Scientist: How does a small helical protein hold on to a surface where hydrophobic side chains lie among polar groups and exposed backbone? The target is a YkgJ family cysteine cluster protein from Nostocales, and the design is an 87-residue minibinder.

Target sequence: MKTPINSINSSLANACQLTQASCCKAGLLFLPEQEYQAIVQWLAGNSASELSEFESRCVKYDGFYLYNQKDNCQFLTETNLCRLHPEGVKPSECFWWPVHIYGTEPENLELCVATKCCTACEYIDANSCLLDDITKRAHELGCDVICRFRKVYSGSYEKRFLRKL

Starting binder: SIENMEKLKRLIRELIRLTKESDKKGEIPHEDAIALVKASKEFLKEPTREGGFILFEILHNVELSPDVEAALVRVLLAYLFIIKHSQ

Colleague: It has to cover the greasy parts while finding partners for any polar groups it hides from water. The starting design, our first running best, meets the target mainly through helices 3 and 4, with a little help from helix 1. All the structures and binding effects here are computed, not measured.

Scientist: Is changing the binder's phenylalanine 81 to serine worth pursuing for binding?

Colleague: No, it is predicted to bind worse. Phe81, on helix 4, lies against the target's loop from Tyr153 to Tyr157. Serine is probably too small and polar to cover that stretch, and the mutant has no reliable placement on the target.

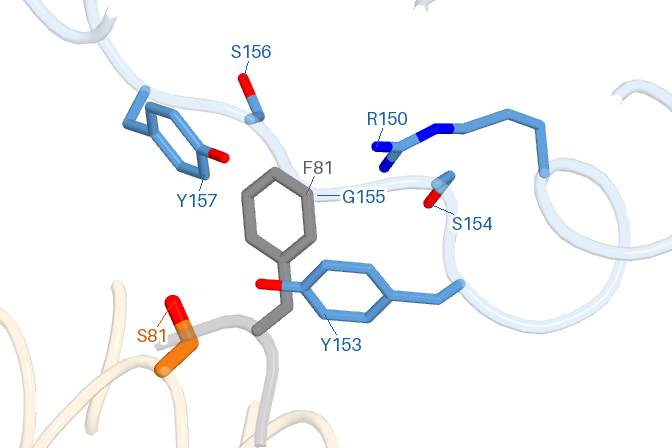
Phenylalanine 81 to serine, with the old side chain gray, the new one orange and target residues, including Tyr153 and Tyr157, blue. Dashes in these pictures mark polar contacts in a single prediction; some don't hold up in repeat predictions, and the text doesn't count them.

Scientist: If leucine 77 to serine goes into the binder, is the complex more or less stable?

Colleague: Less stable, by prediction. Leu77 on helix 4 sits in a hydrophobic patch formed by the target's Phe30, Val152 and Tyr153. The mutant's binding geometry is uncertain, but serine would likely leave that patch poorly filled.

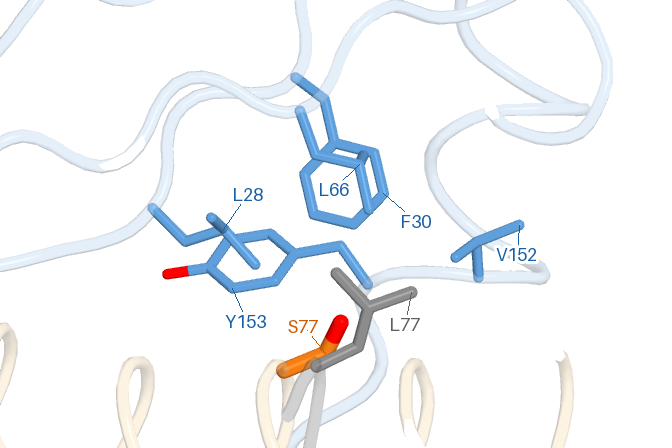
Leucine 77 to serine, beside target residues Phe30, Val152 and Tyr153.

Scientist: Is the mutant with phenylalanine 53 to tyrosine predicted to be the better binder?

Colleague: No, predicted worse. Phe53 on helix 3 rests against the target's Lys70. Tyrosine keeps the ring and adds only a hydroxyl, yet no trustworthy complex emerges. The contacts don't explain this result.

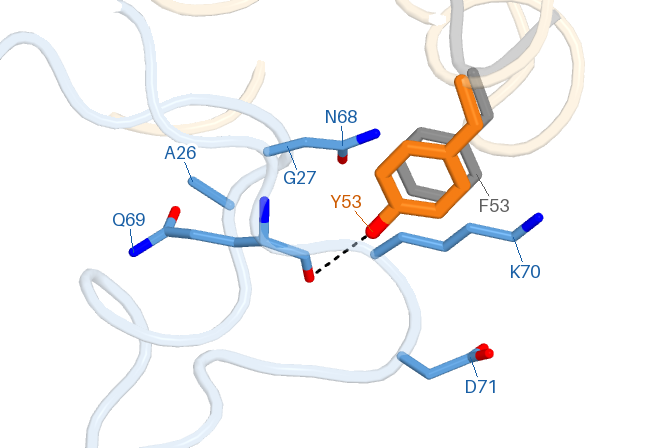
Phenylalanine 53 to tyrosine, near target residues Asn68, Lys70 and Asp71.

Scientist: What about lysine 84 to leucine? Is that worth pursuing?

Colleague: No, its expected binding is weaker. Lys84, near the end of helix 4, hydrogen-bonds to the backbone of the target's Leu28. A leucine side chain cannot make such a bond, which may be the cost, though the mutant's own contacts are unresolved.

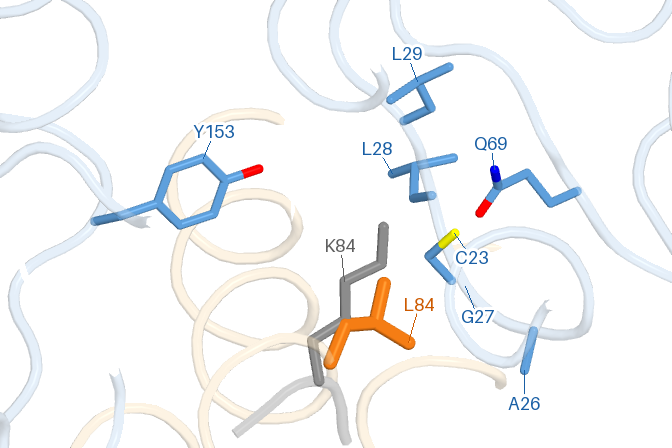
Lysine 84 to leucine, with target residues Cys23, Gly27, Leu28 and Gln69.

Scientist: Does arginine 49 to methionine make the complex more or less stable?

Colleague: Less stable, as modelled. Arg49 on helix 3 forms a hydrogen bond with the backbone of the target's Lys25. Methionine has much of the length but no charge or side-chain donor, so it presumably loses that link. Where this mutant sits is unclear.

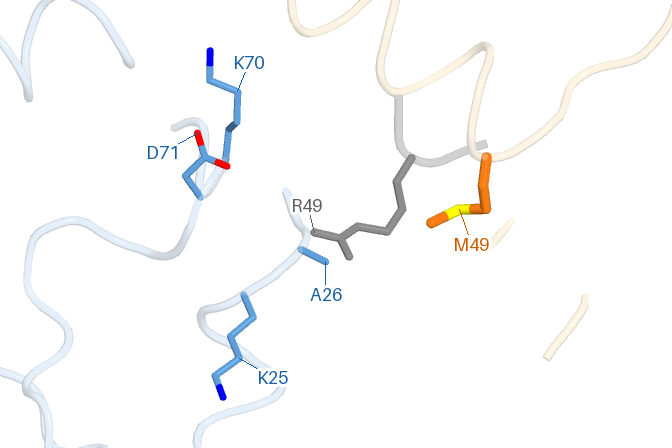
Arginine 49 to methionine, near target residues Lys25, Ala26 and Asp71.

Scientist: Does asparagine 4 to threonine give the better binder?

Colleague: No, the prediction is worse. Asn4 on helix 1 touches the target's Ser156 and hydrogen-bonds to its backbone. Threonine is also polar, but shorter and branched, so it may not reach. There is no dependable structure of the mutant complex to check that against.

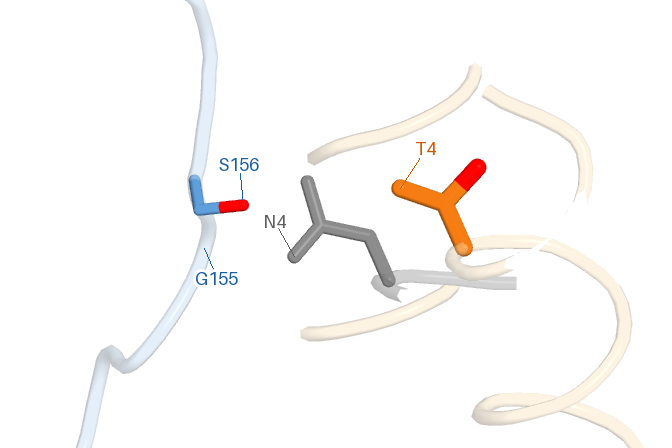
Asparagine 4 to threonine, beside target residues Gly155 and Ser156.

Scientist: Is leucine 59 to glutamine worth following up?

Colleague: No, it is computed to bind worse. Leu59 on helix 3 makes a hydrophobic contact with Val59, on a strand of the target. The mutant cannot be placed with confidence, but an amide is plausibly a poor neighbour for valine, whose side chain offers it no hydrogen bond.

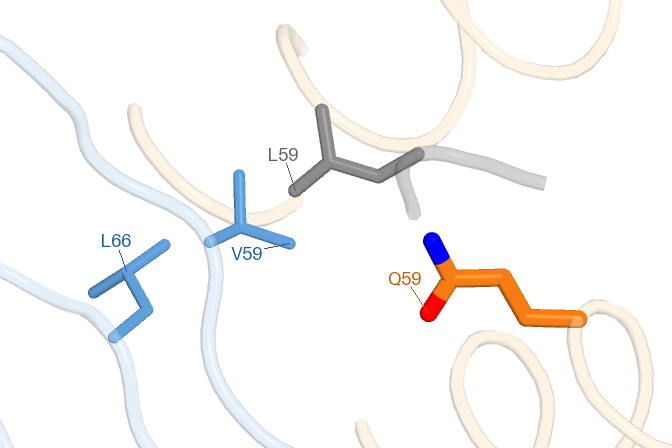
Leucine 59 to glutamine, laid onto the earlier design's pose, with target residues Val59 and Leu66.

Scientist: Back at position 77, is the complex more or less stable with leucine 77 to proline?

Colleague: Predicted less stable, with no clear bound arrangement. Like serine, proline probably cannot replace leucine against the target's Phe30, Val152 and Tyr153. It also lacks the backbone NH that a helix uses for hydrogen bonding, so it may distort helix 4.

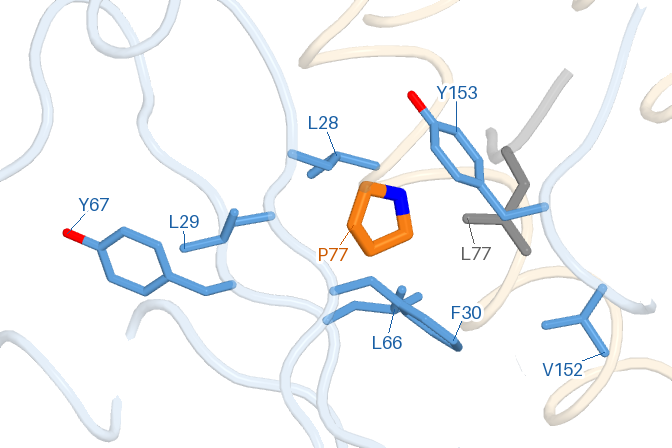
Leucine 77 to proline, overlaid on the earlier design's pose, with target residues Phe30, Val152 and Tyr153.

Scientist: And is asparagine 4 to tyrosine predicted to bind better?

Colleague: No, predicted worse, and its position on the target is doubtful. A bulky ring may be unable to reproduce the bond to the backbone of the target's Ser156. With threonine also falling short, asparagine's particular shape seems to suit this spot in the starting design.

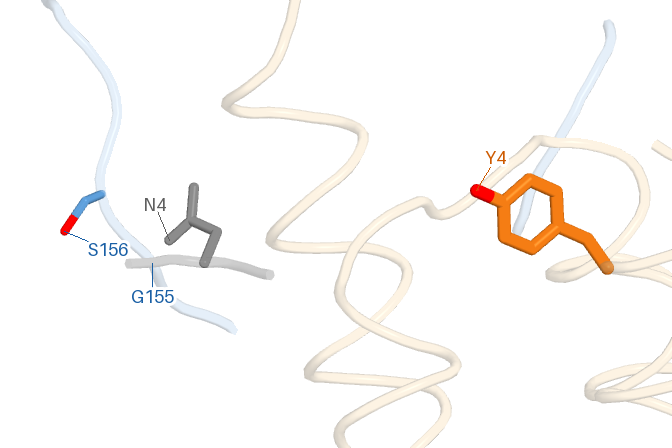
Asparagine 4 to tyrosine, placed on the earlier design's pose, with target residues Gly155 and Ser156.

Scientist: Is leucine 80 to valine worth pursuing?

Colleague: No, its modelled binding is worse. Leu80 on helix 4 contacts the target's Leu28 and Tyr153. Valine is shorter and branches next to the backbone, which helices tolerate less well. Either could matter, but the mutant gives no reliable contacts to judge by.

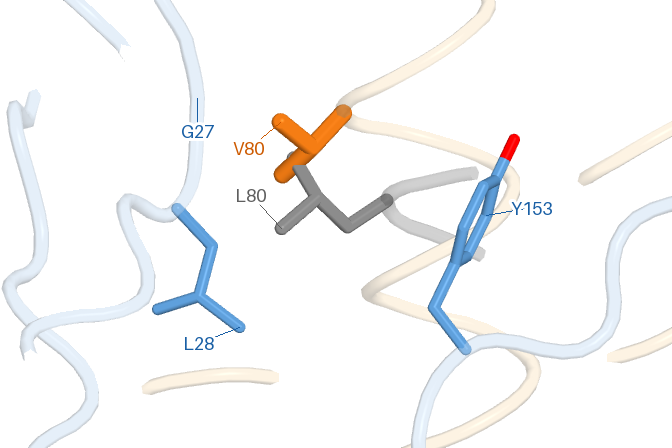
Leucine 80 to valine, with target residues Gly27, Leu28 and Tyr153.

Scientist: With leucine 80 to isoleucine, is the complex more or less stable?

Colleague: Less stable in the prediction, again without a well-defined fit. Isoleucine matches leucine in size and greasiness, so lost bulk beside the target's Leu28 and Tyr153 cannot explain both mutants. The branching it shares with valine might. The starting design is still the running best.

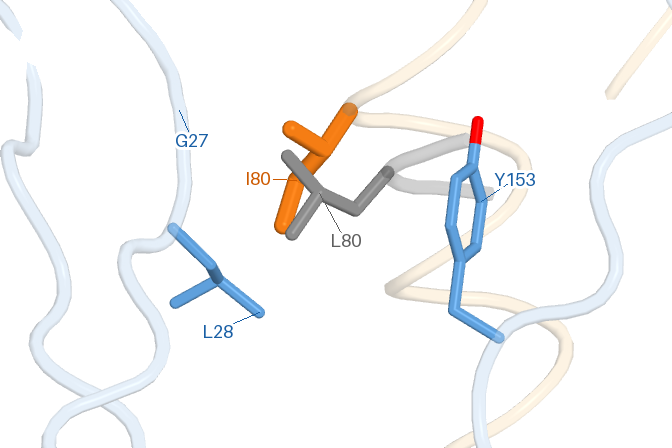
Leucine 80 to isoleucine, with target residues Gly27, Leu28 and Tyr153.

Scientist: Is the mutant with leucine 80 to serine the better binder?

Colleague: Yes, predicted far better, and it becomes the running best. Ser80 gives up the contact with the target's Tyr153, nestles against Gly27 and Leu28, and hydrogen-bonds to the Leu28 backbone. The binder's Ile83 and Lys84 now reach Gly27 too. Farther off, its Lys7 bonds to the target's Ser154 in place of that residue's backbone, and its His60 loses packing against the target's Ser56.

My inference is that a small polar side chain lets helix 4 settle against the target while satisfying exposed backbone. The side chains of leucine, valine and isoleucine cannot supply that bond.

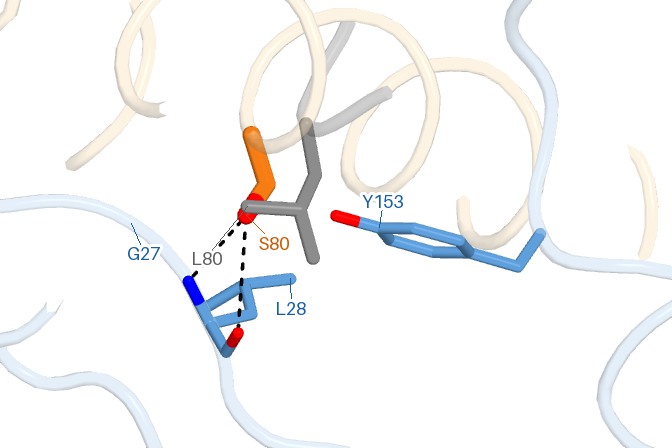
Leucine 80 to serine, with target residues Gly27, Leu28 and Tyr153.

Scientist: With Ser80 carried forward, is phenylalanine 56 to lysine worth pursuing?

Colleague: No, it is predicted to bind far worse than the running best. Phe56 on helix 3 spreads across the target's Leu28, Arg57, Val59 and Asn68. Lysine removes that broad ring and would put a positive charge near hydrophobic side chains and an arginine. That may be why no convincing complex is found. Phe56 stays.

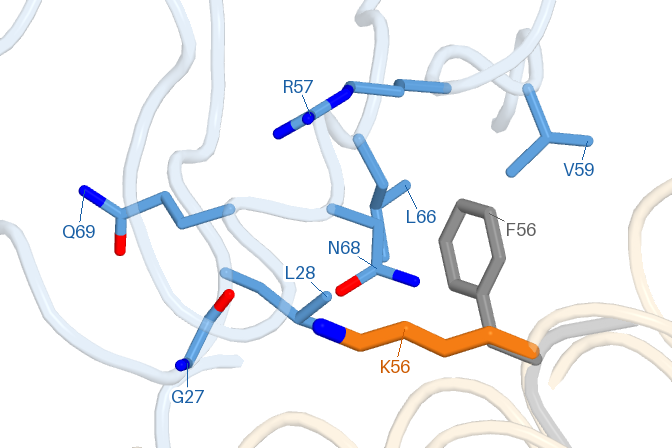
Phenylalanine 56 to lysine, laid onto the earlier design's pose, with target residues Leu28, Arg57, Val59 and Asn68.

Scientist: If lysine 7 to glutamate goes in, is the complex more or less stable?

Colleague: About equally stable, as computed. Lys7 on helix 1 hydrogen-bonds to the target's Ser154, whereas Glu7 simply touches it. Losing the bond and reversing the charge make little difference, which suggests this contact contributes little. The running best keeps Lys7.

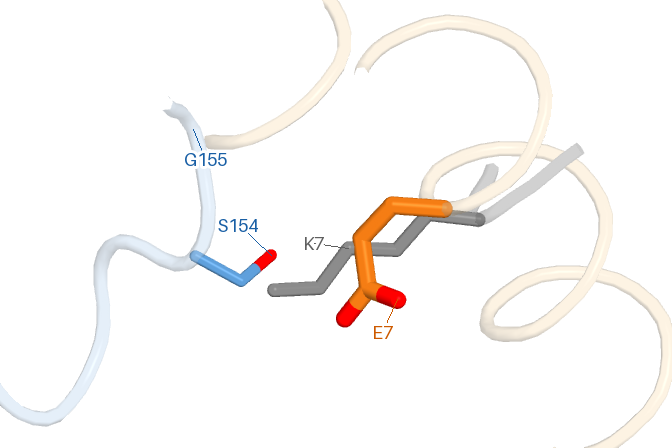
Lysine 7 to glutamate, beside target residues Ser154 and Gly155.

Scientist: Is phenylalanine 53 to glutamate predicted to give the better binder?

Colleague: No, predicted comparable, so the running best stands. In that design Phe53 leans on the target's Lys70 and Asp71, while Glu53 instead hydrogen-bonds to the target's Asn68. The binder's Leu76, Phe81 and Lys84 gain contacts with the target's Leu28, His100 and Cys23, respectively. Its Asn4, Lys7 and His60 lose hydrogen bonds to the target's Ser156 backbone, Ser154 and Ser56 backbone. The gains and losses may simply cancel.

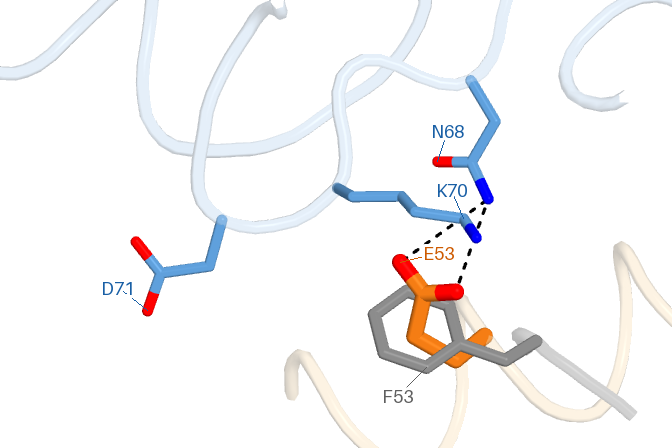
Phenylalanine 53 to glutamate, with target residues Asn68, Lys70 and Asp71.

Scientist: Is phenylalanine 53 to asparagine worth pursuing for binding?

Colleague: Yes, it is predicted to bind better, and it becomes the running best. Asn53 also trades the ring's contacts for a hydrogen bond to the target's Asn68, and the same bonds from the binder's Asn4, Lys7 and His60 disappear. This time the binder's Arg49 gains contact with the target's Ala26, and Phe56 extends to the target's Cys58 and Leu66.

Glutamate reaches Asn68 as well, so that bond alone cannot explain the gain. Perhaps the shorter, neutral amide lets helix 3 seat more closely than glutamate or either aromatic ring allows, although tyrosine appears only in the design with Leu80.

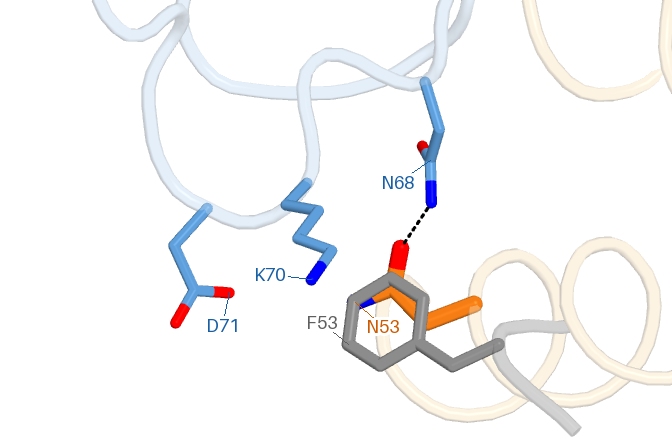
Phenylalanine 53 to asparagine, with target residues Asn68, Lys70 and Asp71.

Scientist: Which design comes out best overall?

Colleague: The one combining leucine 80 to serine with phenylalanine 53 to asparagine. Its predicted binding is far better than the starting design's, and its interface is modelled with confidence.

Final binder: SIENMEKLKRLIRELIRLTKESDKKGEIPHEDAIALVKASKEFLKEPTREGGNILFEILHNVELSPDVEAALVRVLLAYSFIIKHSQ

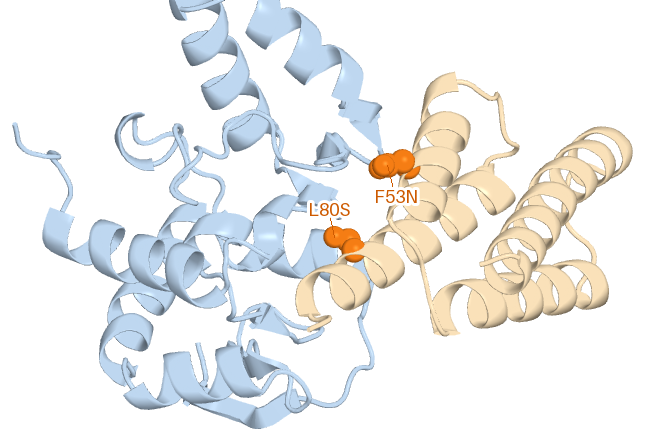
The whole final complex, with the target pale blue, the binder pale orange and the changed side chains, Asn53 and Ser80, as orange spheres.

Scientist: So what does this target want from a binder?

Colleague: The predictions favor hydrophobic anchors on helices 3 and 4. They keep an aromatic ring at binder position 56 over the target's Leu28, Val59 and Leu66, and leucine at 59 against the target's Val59. They also keep leucine at 77, which ends up against the target's Phe30, Phe149 and Tyr153, and a ring at 81, which ends up by its His100, Ala114 and Tyr157.

Around those anchors they favor well-placed hydrogen bonds: a small serine at 80 for the target's Leu28 backbone, a neutral asparagine at 53 for its Asn68, and the long Arg49 and Lys84 for its backbone at Lys25, Cys23 and Leu28. Helix 1 looks less important. Asn4 is preferred in the starting design, but position 7 later tolerates either charge, and that helix is absent from the final interface.

The predictions argue against polar replacements for the anchors, proline at 77, and hydrophobic side chains at 49, 80 or 84. Position 80 carries the broader lesson: even beside a target leucine, the best partner may be a small polar residue that can bond to its backbone.